The starting design is a nanobody that lies across the strands and neighbouring loops of a small ubiquitin-related modifier (SUMO) from Panagrolaimus sp. JU765.

Target sequence: MSENEQKPQNNAEGGGIQAQDYIKLIVVGLDGIEVHFRVKYGASMEKLKKSYCECTGLHVNCFRFLFDGSRFGDEDTPKTLEMEENDVVQTFPELPCCLRCATAMKQK

Starting nanobody: DVQLQESGGGLVQAGGSLRLSCAASGSIDSFRRGGWWRQAPGKEREFVARIRRSGKTKLADSVKGRFTISIDSAENTLALQMNRLKPEDTAVYYCFATDRRAYWGQGTQVTVSS

The predicted pose of the binder on its target:
């Protein structure tokens, strides 16, 4: 008997962040500049990665994205990573693409 | 604006201990999380430890069992107790804390001689 009952099961107490809820994450690169994103708690981190790259004008392959020292993949979500409001994502350049990335970030 | 100020760095022999403190210009209890990163010469910045307001902690594998992170509400500081130090722990240590923004300290040098 497989039970894929969705939501309205035994959630007698409120609390916890729902998959459709948004949280704010702070993405910080080596230059110390913060970019703030609101992301759905259950949504793929791929969107955050792409949005960050659009803001910087650099390709997504130019960055390594870390949360609390651990690299995360596109399939991860804030929920699977157990993120909370205002958690920090750190970015680092990814070689060899990153020679161009570092230069382009300085350009605005 | 909140300012973070590290203290407690210095030179220590391998096997020794050191306690870093990070003072905040506002109440440390208002932050949702705080922690420490470090950067050794010629290396990328490396996560060391963080603590949430709930008391939940995470430490990097390289320091588990040797370092302890805590919040001292009475002294209004974020602390990192470092035991059994190794030369590879030599780095500039930066504290950070987050509220609605991320705040970073200026860093304090820790040097572990063999």
């Amino acid at each position: 008997m497989s039970e894929n009952e969705q939501k309205p099961q035994n959630n007698a107490e409120g609390g916890g962040i729902q998959a459709q809820d948004y949280i704010k994450l702070i993405v910080v690169g080596l230059d110390g500049i913060e970019v703030h994103f609101r992301v759905k708690y259950g949504a793929s981190m791929e969107k955050l990665k792409k949005s960050y790259c659009e803001c910087t004008g650099l390709h997504v392959n130019c960055f390594r994205f870390l949360f609390d020292g651990s690299r995360f993949g596109d399939e991860d979500t804030p929920k699977t990573l157990e993120m909370e409001e205002n958690d920090v994502v750190q970015t680092f350049p990814e070689l060899p693409c990153c020679l161009r990335c570092a230069t382009a970030m300085k350009q605005k | 604006d909140v300012q973070l100020q590290e203290s407690g760095g210095g030179l220590v022999q391998a096997g020794g201990s050191l306690r870093l403190s990070c003072a905040a210009s506002g109440s440390i209890d208002s932050f949702r999380r705080g922690g420490w990163w470090r950067q050794a010469p010629g290396k990328e910045r490396e996560f060391v430890a963080r603590i949430r307001r709930s008391g939940k902690t995470k430490l990097a594998d390289s320091v588990k069992g040797r370092f302890t992170i805590s919040i001292d509400s009475a002294e209004n500081t974020l602390a990192l107790q470092m035991n059994r130090l190794k030369p590879e722990d030599t780095a500039v240590y930066y504290c950070f804390a987050t509220d609605r923004r991320a705040y970073w300290g200026q860093g304090t040098q820790v040097t572990v001689s063999s």

Numbering runs sequentially along each chain rather than following an antibody scheme. Plausible as they may look, all structures and binding effects here are computed, not measured.

The binder's CDR1 and CDR2 offer R33, R50, R52 and K56 to an acidic patch made of target D68, E82, E84 and D87. Its CDR3 forms backbone hydrogen bonds to target K24, E34 and N86. Its framework also takes part, with W37 against target Q90 and F92, F47 against target D68 and G69, and E44 paired with target R64. Each round mutates the current lead, the best binder so far, and is judged against it.

In round 1, D99K+A102L is a predicted gain for binding. Both CDR3 positions keep their backbone hydrogen bonds, to target N86 and E34, and the leucine now reaches target V88, while binder W37 loses touch with target F92. Added hydrophobic contact and a charge better suited to an acidic surface could both help, but their shares cannot be separated. This becomes the current lead.

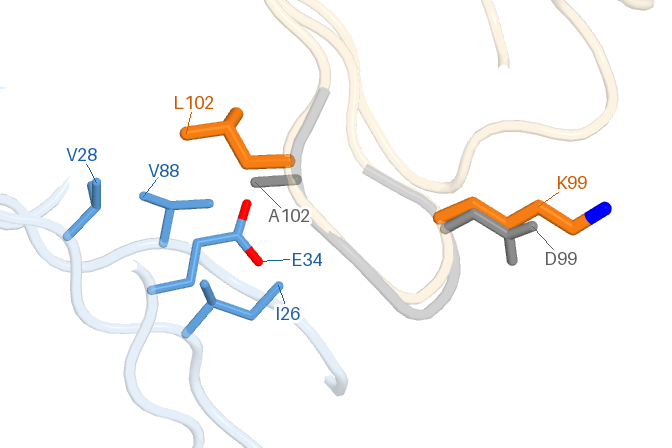
D99K+A102L near target I26, V28, E34 and V88, with old side chains in gray, new ones in orange and target residues in blue. The close-ups each come from a single predicted structure, whose polar contacts are dashed; the text counts only contacts that most of the models share.

In round 2, predicted binding after R53S+R100E remains comparable. Position 53 in CDR2 has no lasting contact either way, and position 100 in CDR3 bonds to target K24 through its backbone, which probably explains why a charge reversal is tolerated. Binder K58 loses its hydrogen bond to target S70. The current lead stays.

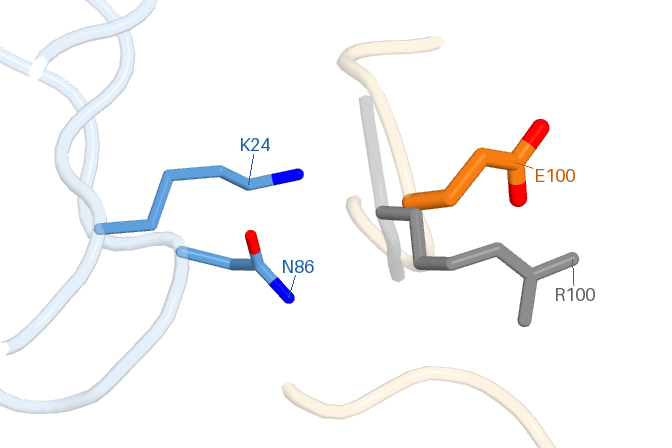
R100E beside target K24 and N86.

If the binder takes on R101Q in round 3, its engagement with the target is expected to be impaired. This CDR3 arginine forms a salt bridge with target E34, whereas glutamine only grazes target I26. Binder L102 also loses its backbone bond to E34, so the charge pair may help hold the loop in place. R101 is kept.

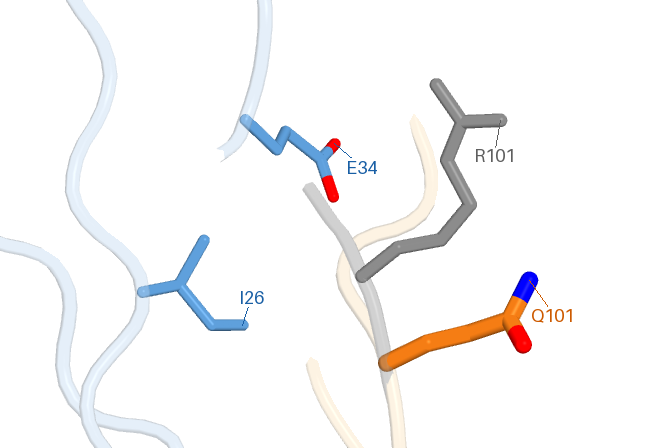
R101Q with target I26 and E34.

In round 4, L102I is computed to be binding-neutral. Isoleucine retains the backbone bond to target E34 and the contact with V88, and also rests against I26, V28 and E34. The wider contact brings no clear benefit, suggesting that either aliphatic side chain serves here. Leucine stays.

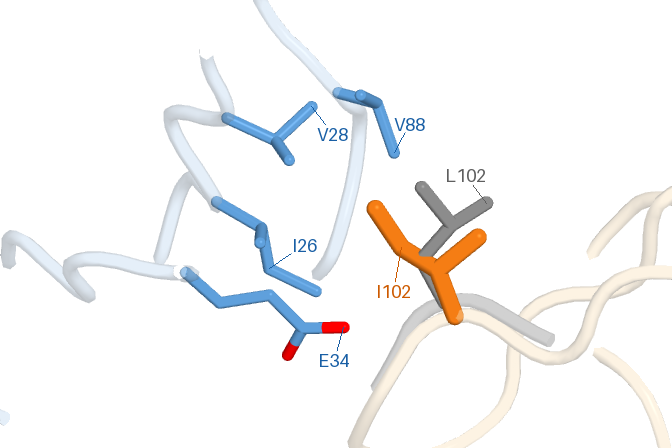
L102I among target I26, V28, E34 and V88.

In round 5, modelled binding after R52M+R100K deteriorates sharply. The variant cannot be placed reliably, so its contacts are unknown. In the current lead, CDR2's R52 forms salt bridges with target E84 and D87 and a hydrogen bond to the backbone of E82. Methionine cannot reproduce that network, making it the likelier culprit, and the pair is dropped.

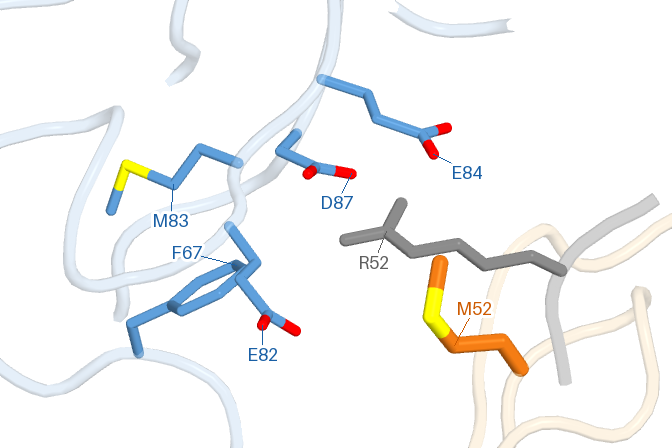
R52M near target E82, E84 and D87.

With R32K+R52Y in round 6, engagement is predicted to be severely impaired. The binder adopts a different pose. Position 32 in CDR1 leaves target E85 for a salt bridge with D87, while tyrosine gives up the arginine's salt bridges and hydrogen-bonds to target E82 and the backbone of L81. These new contacts apparently do not make up for the old arrangement, and neither mutation is kept.

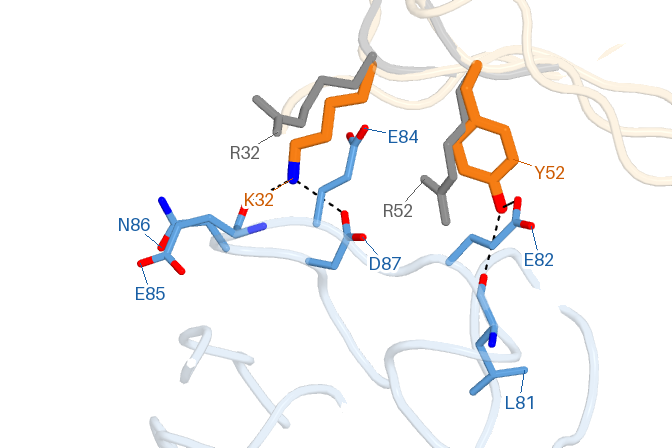
R32K+R52Y near target L81, E82, E85 and D87, with the old binder laid onto the new pose.

In round 7, R32H+L102R is a large predicted loss, and no dependable binding mode emerges. The pair removes the arginine that meets target E85 and puts a charge where leucine touches the hydrophobic target V88. Either could be responsible, and the current lead stands.

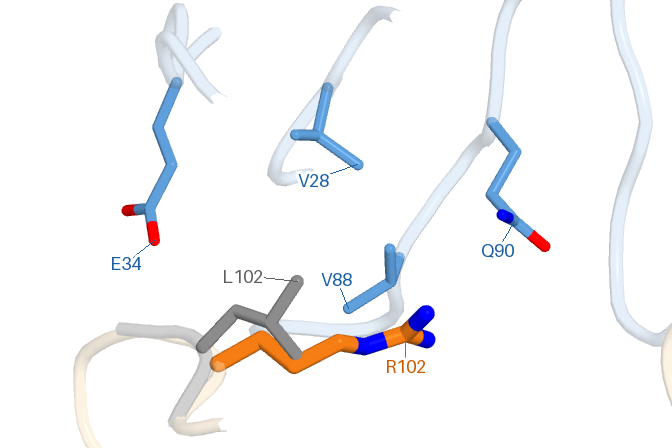
L102R near target V28, E34 and V88, with the variant laid onto the earlier pose.

In round 8, computed binding after R33H stays about the same. The CDR1 arginine's salt bridges to target D68 and D87 give way to a hydrogen bond with D68 and contact with F67. The pose shifts, bringing binder W37 and R45 to target G69 and separating binder E44 from target R64. A positive charge seems dispensable at position 33, though histidine is not adopted.

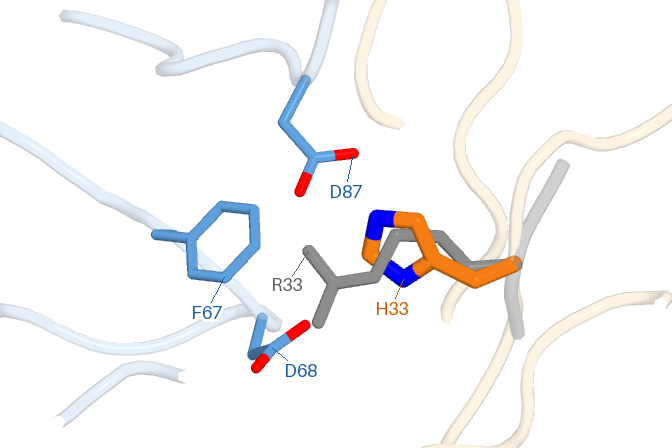
R33H near target F67, D68 and D87, with the old binder laid onto the new pose.

Should the binder take on R52Y+K58R in round 9, its predicted engagement falls steeply. Its placement is too uncertain to read contacts from. K58R preserves the charge of a CDR2 residue that touches target D68 and S70, so suspicion falls mainly on the loss of R52. Both mutations are discarded.

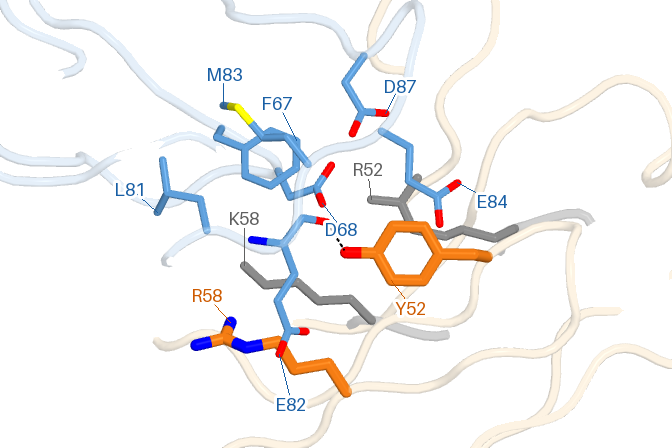
R52Y+K58R near target D68, E82, E84 and D87.

In round 10, R32A+R52N is a major loss for modelled binding, again without a trustworthy pose. Alanine removes the side chain that meets target E85, and asparagine, though polar, lacks the charge and reach that arginine brings to target E84 and D87. The current lead is unchanged.

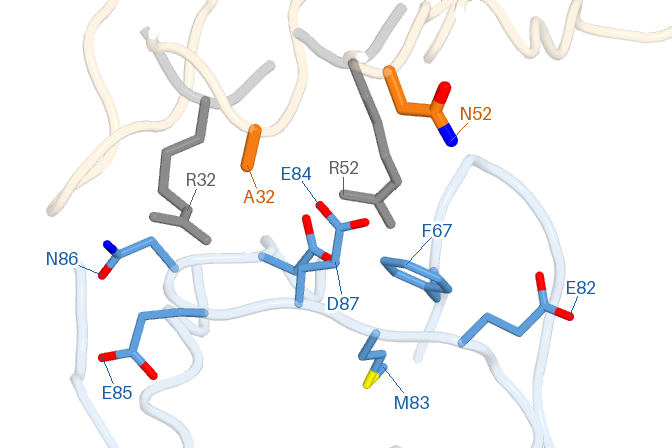
R32A+R52N near target E82, E84, E85 and D87.

In round 11, predicted binding after R33Y+R50M worsens greatly, and the binder finds no well-defined position. Both arginines form salt bridges with target D68 in the current lead. Since position 33 tolerates histidine, the cause may be the loss of R50 in CDR2, the bulk of tyrosine, or the removal of both charges together. The pair is set aside.

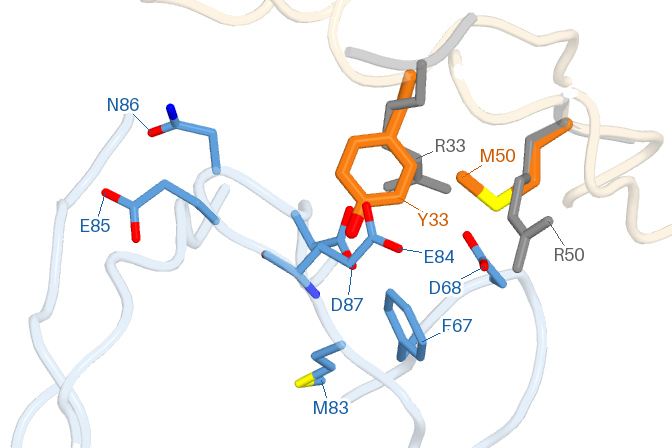
R33Y+R50M near target F67, D68 and D87, with the variant laid onto the earlier pose.

If the binder takes on R33N+R100E in round 12, its engagement is expected to be enhanced. Asparagine replaces the salt bridges to target D68 and D87 with a hydrogen bond to D87, and E100 keeps the backbone bond to target K24. Binder R50 and K58 lose some contact with target D68 and S70, respectively, so the contacts do not readily explain the gain. A compact polar residue may fit better among the binder's crowded positive charges, but R33N is not tested alone. Both mutations enter the current lead.

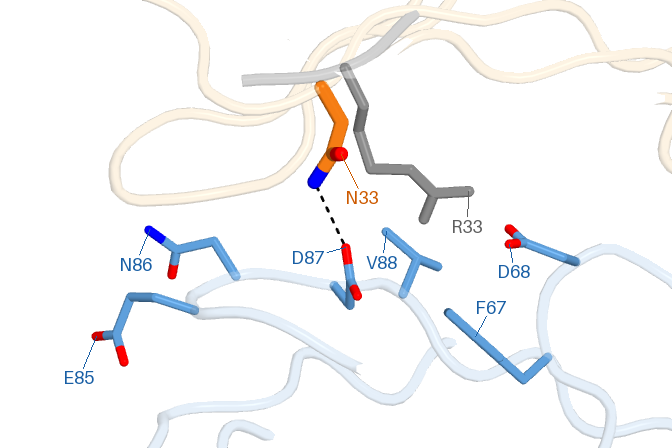
R33N near target D68, N86 and D87.

In round 13, R32N is a computed gain for binding. Arginine lies against target E85 and bonds to its backbone, whereas asparagine settles against target N86 and hydrogen-bonds to it. Framework R45 also gains a hydrogen bond to target Q90. A short amide appears to suit this loop, and the mutation is carried forward.

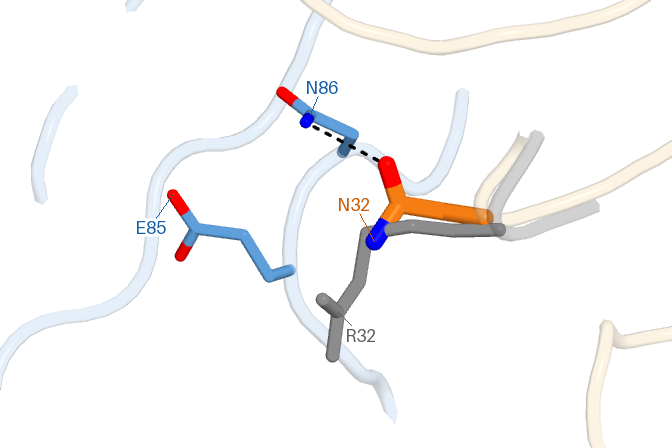
R32N beside target E85 and N86.

In round 14, modelled binding after R50Y+K99R deteriorates markedly. Tyrosine touches target D68 and hydrogen-bonds to D87, but the salt bridge to D68 is gone, as is the bond from binder R45 to target Q90. Position 99 keeps its charge and its backbone bond to target N86, which points to position 50 as the more probable cause. Neither mutation is retained.

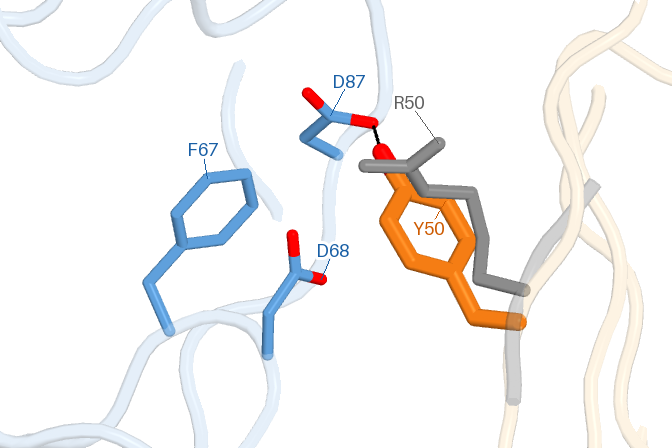
R50Y with target F67, D68 and D87.

With R52V in round 15, predicted engagement is impaired. Valine only brushes target E84, abandoning the arginine's bonds to E82, E84 and D87. Binder R50 picks up a salt bridge to target D87 and contact with F67 and D68, which may soften the loss. This single mutation shows that R52 matters in its own right, and the arginine stays.

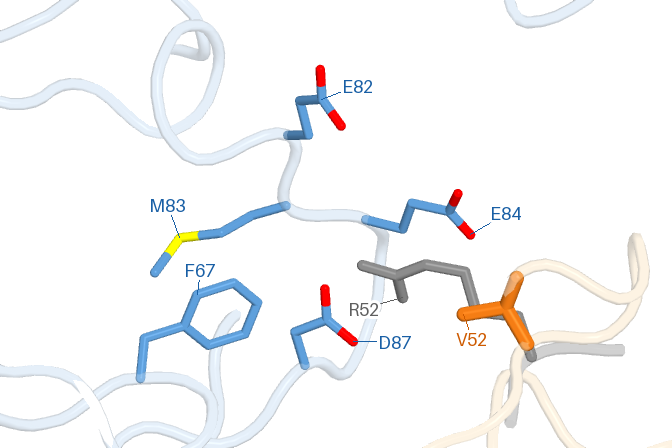
R52V near target E82, E84 and D87.

In round 16, K58N+L102E is a heavy predicted loss. Asparagine stays against target D68 and adds a hydrogen bond. Glutamate touches target V88 but loses the contacts that leucine makes in the current lead with V28 and E34, including the backbone bond, and binder N32 lets go of target N86. An acid on a hydrophobic patch beside target E34 is a plausible cause, although K58N also removes a charge. The pair is rejected.

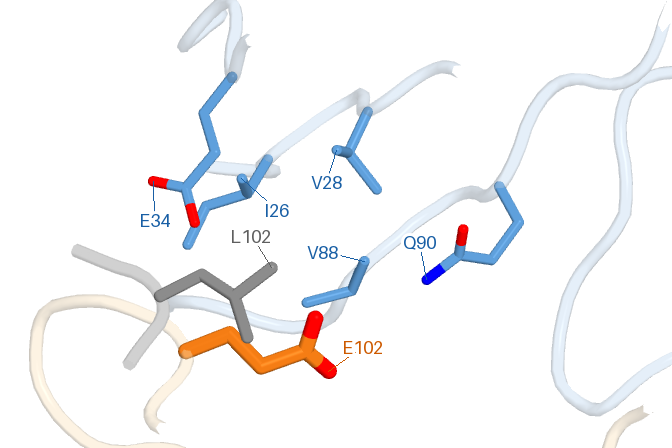
L102E among target V28, E34 and V88.

In round 17, computed binding after N33F+R101S declines. Phenylalanine leans on target D87 but cannot make asparagine's hydrogen bonds to D87 and the backbone of N86. Serine reduces the salt bridge with target E34 to a hydrogen bond. Either change could account for the decline, and the current lead holds.

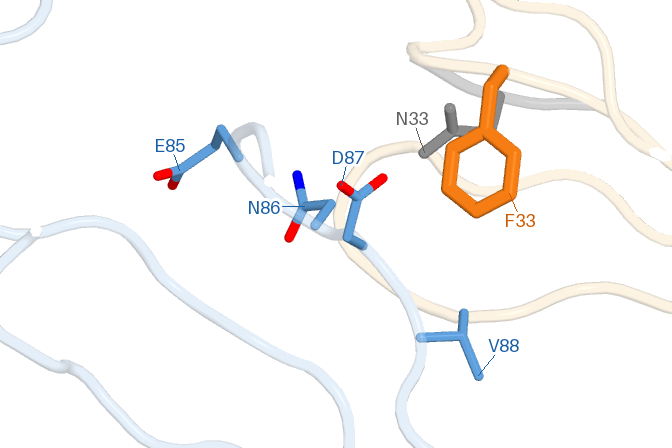
N33F beside target N86 and D87.

If the binder takes on N32D+R52L in round 18, its engagement is predicted to suffer badly. Aspartate still hydrogen-bonds to target N86, but loses the close fit and brings negative charge to an acidic loop. Leucine touches target E84 without any of arginine's polar bonds, and binder R45 loses target Q90. Both mutations may contribute, and neither is kept.

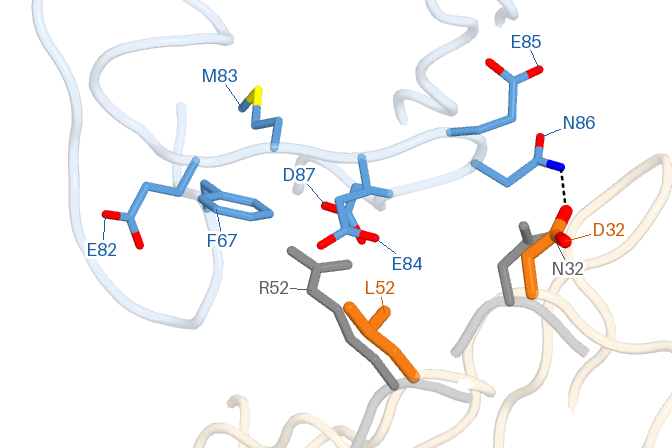
N32D+R52L near target E82, E84, N86 and D87.

In round 19, R50L is a loss for predicted binding. Leucine rests on target D68 without pairing with its charge. Binder K58 takes over the salt bridge, but binder R52 loses its bond to the backbone of target E82. R50 therefore seems to support the neighbouring CDR2 contacts as well, and it stays.

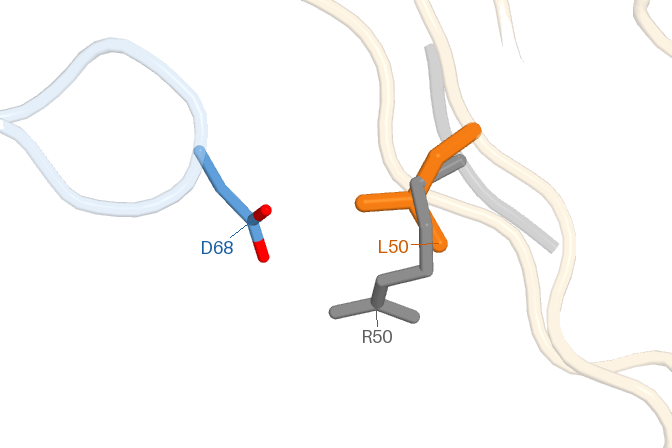
R50L beside target D68.

The best design overall is the one from round 13, carrying R32N+R33N+D99K+R100E+A102L. It is predicted to bind far better than the start, and its interface is modelled with confidence.

Final nanobody: DVQLQESGGGLVQAGGSLRLSCAASGSIDSFNNGGWWRQAPGKEREFVARIRRSGKTKLADSVKGRFTISIDSAENTLALQMNRLKPEDTAVYYCFATKERLYWGQGTQVTVSS

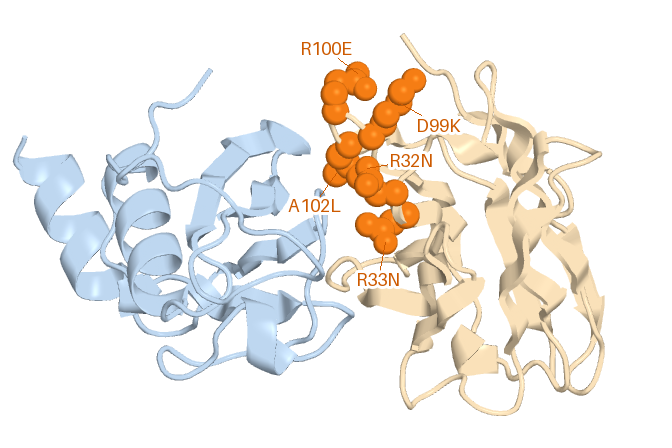
The whole final complex, with the target in pale blue, the binder in pale orange and side chains that differ from the start as orange spheres.

For this target, the predictions favor positive charge at specific places: binder R52 facing target E82, E84 and D87, R50 facing target D68, and R101 facing target E34. In CDR1 they favor short, neutral amides at positions 32 and 33, hydrogen-bonded to target N86 and D87, with the clearer evidence for N32. Binder position 102 suits leucine or isoleucine against target V28 and V88, while positions 99 and 100 bond through the backbone and appear less demanding. Binder W37, E44, F47 and K56 also make contacts, but are never varied. The predictions argue against removing the arginines at 50, 52 or 101 and, less firmly because these changes come only in pairs, against aromatic bulk from tyrosine or phenylalanine at 33, an acid at 32, or either charge at 102.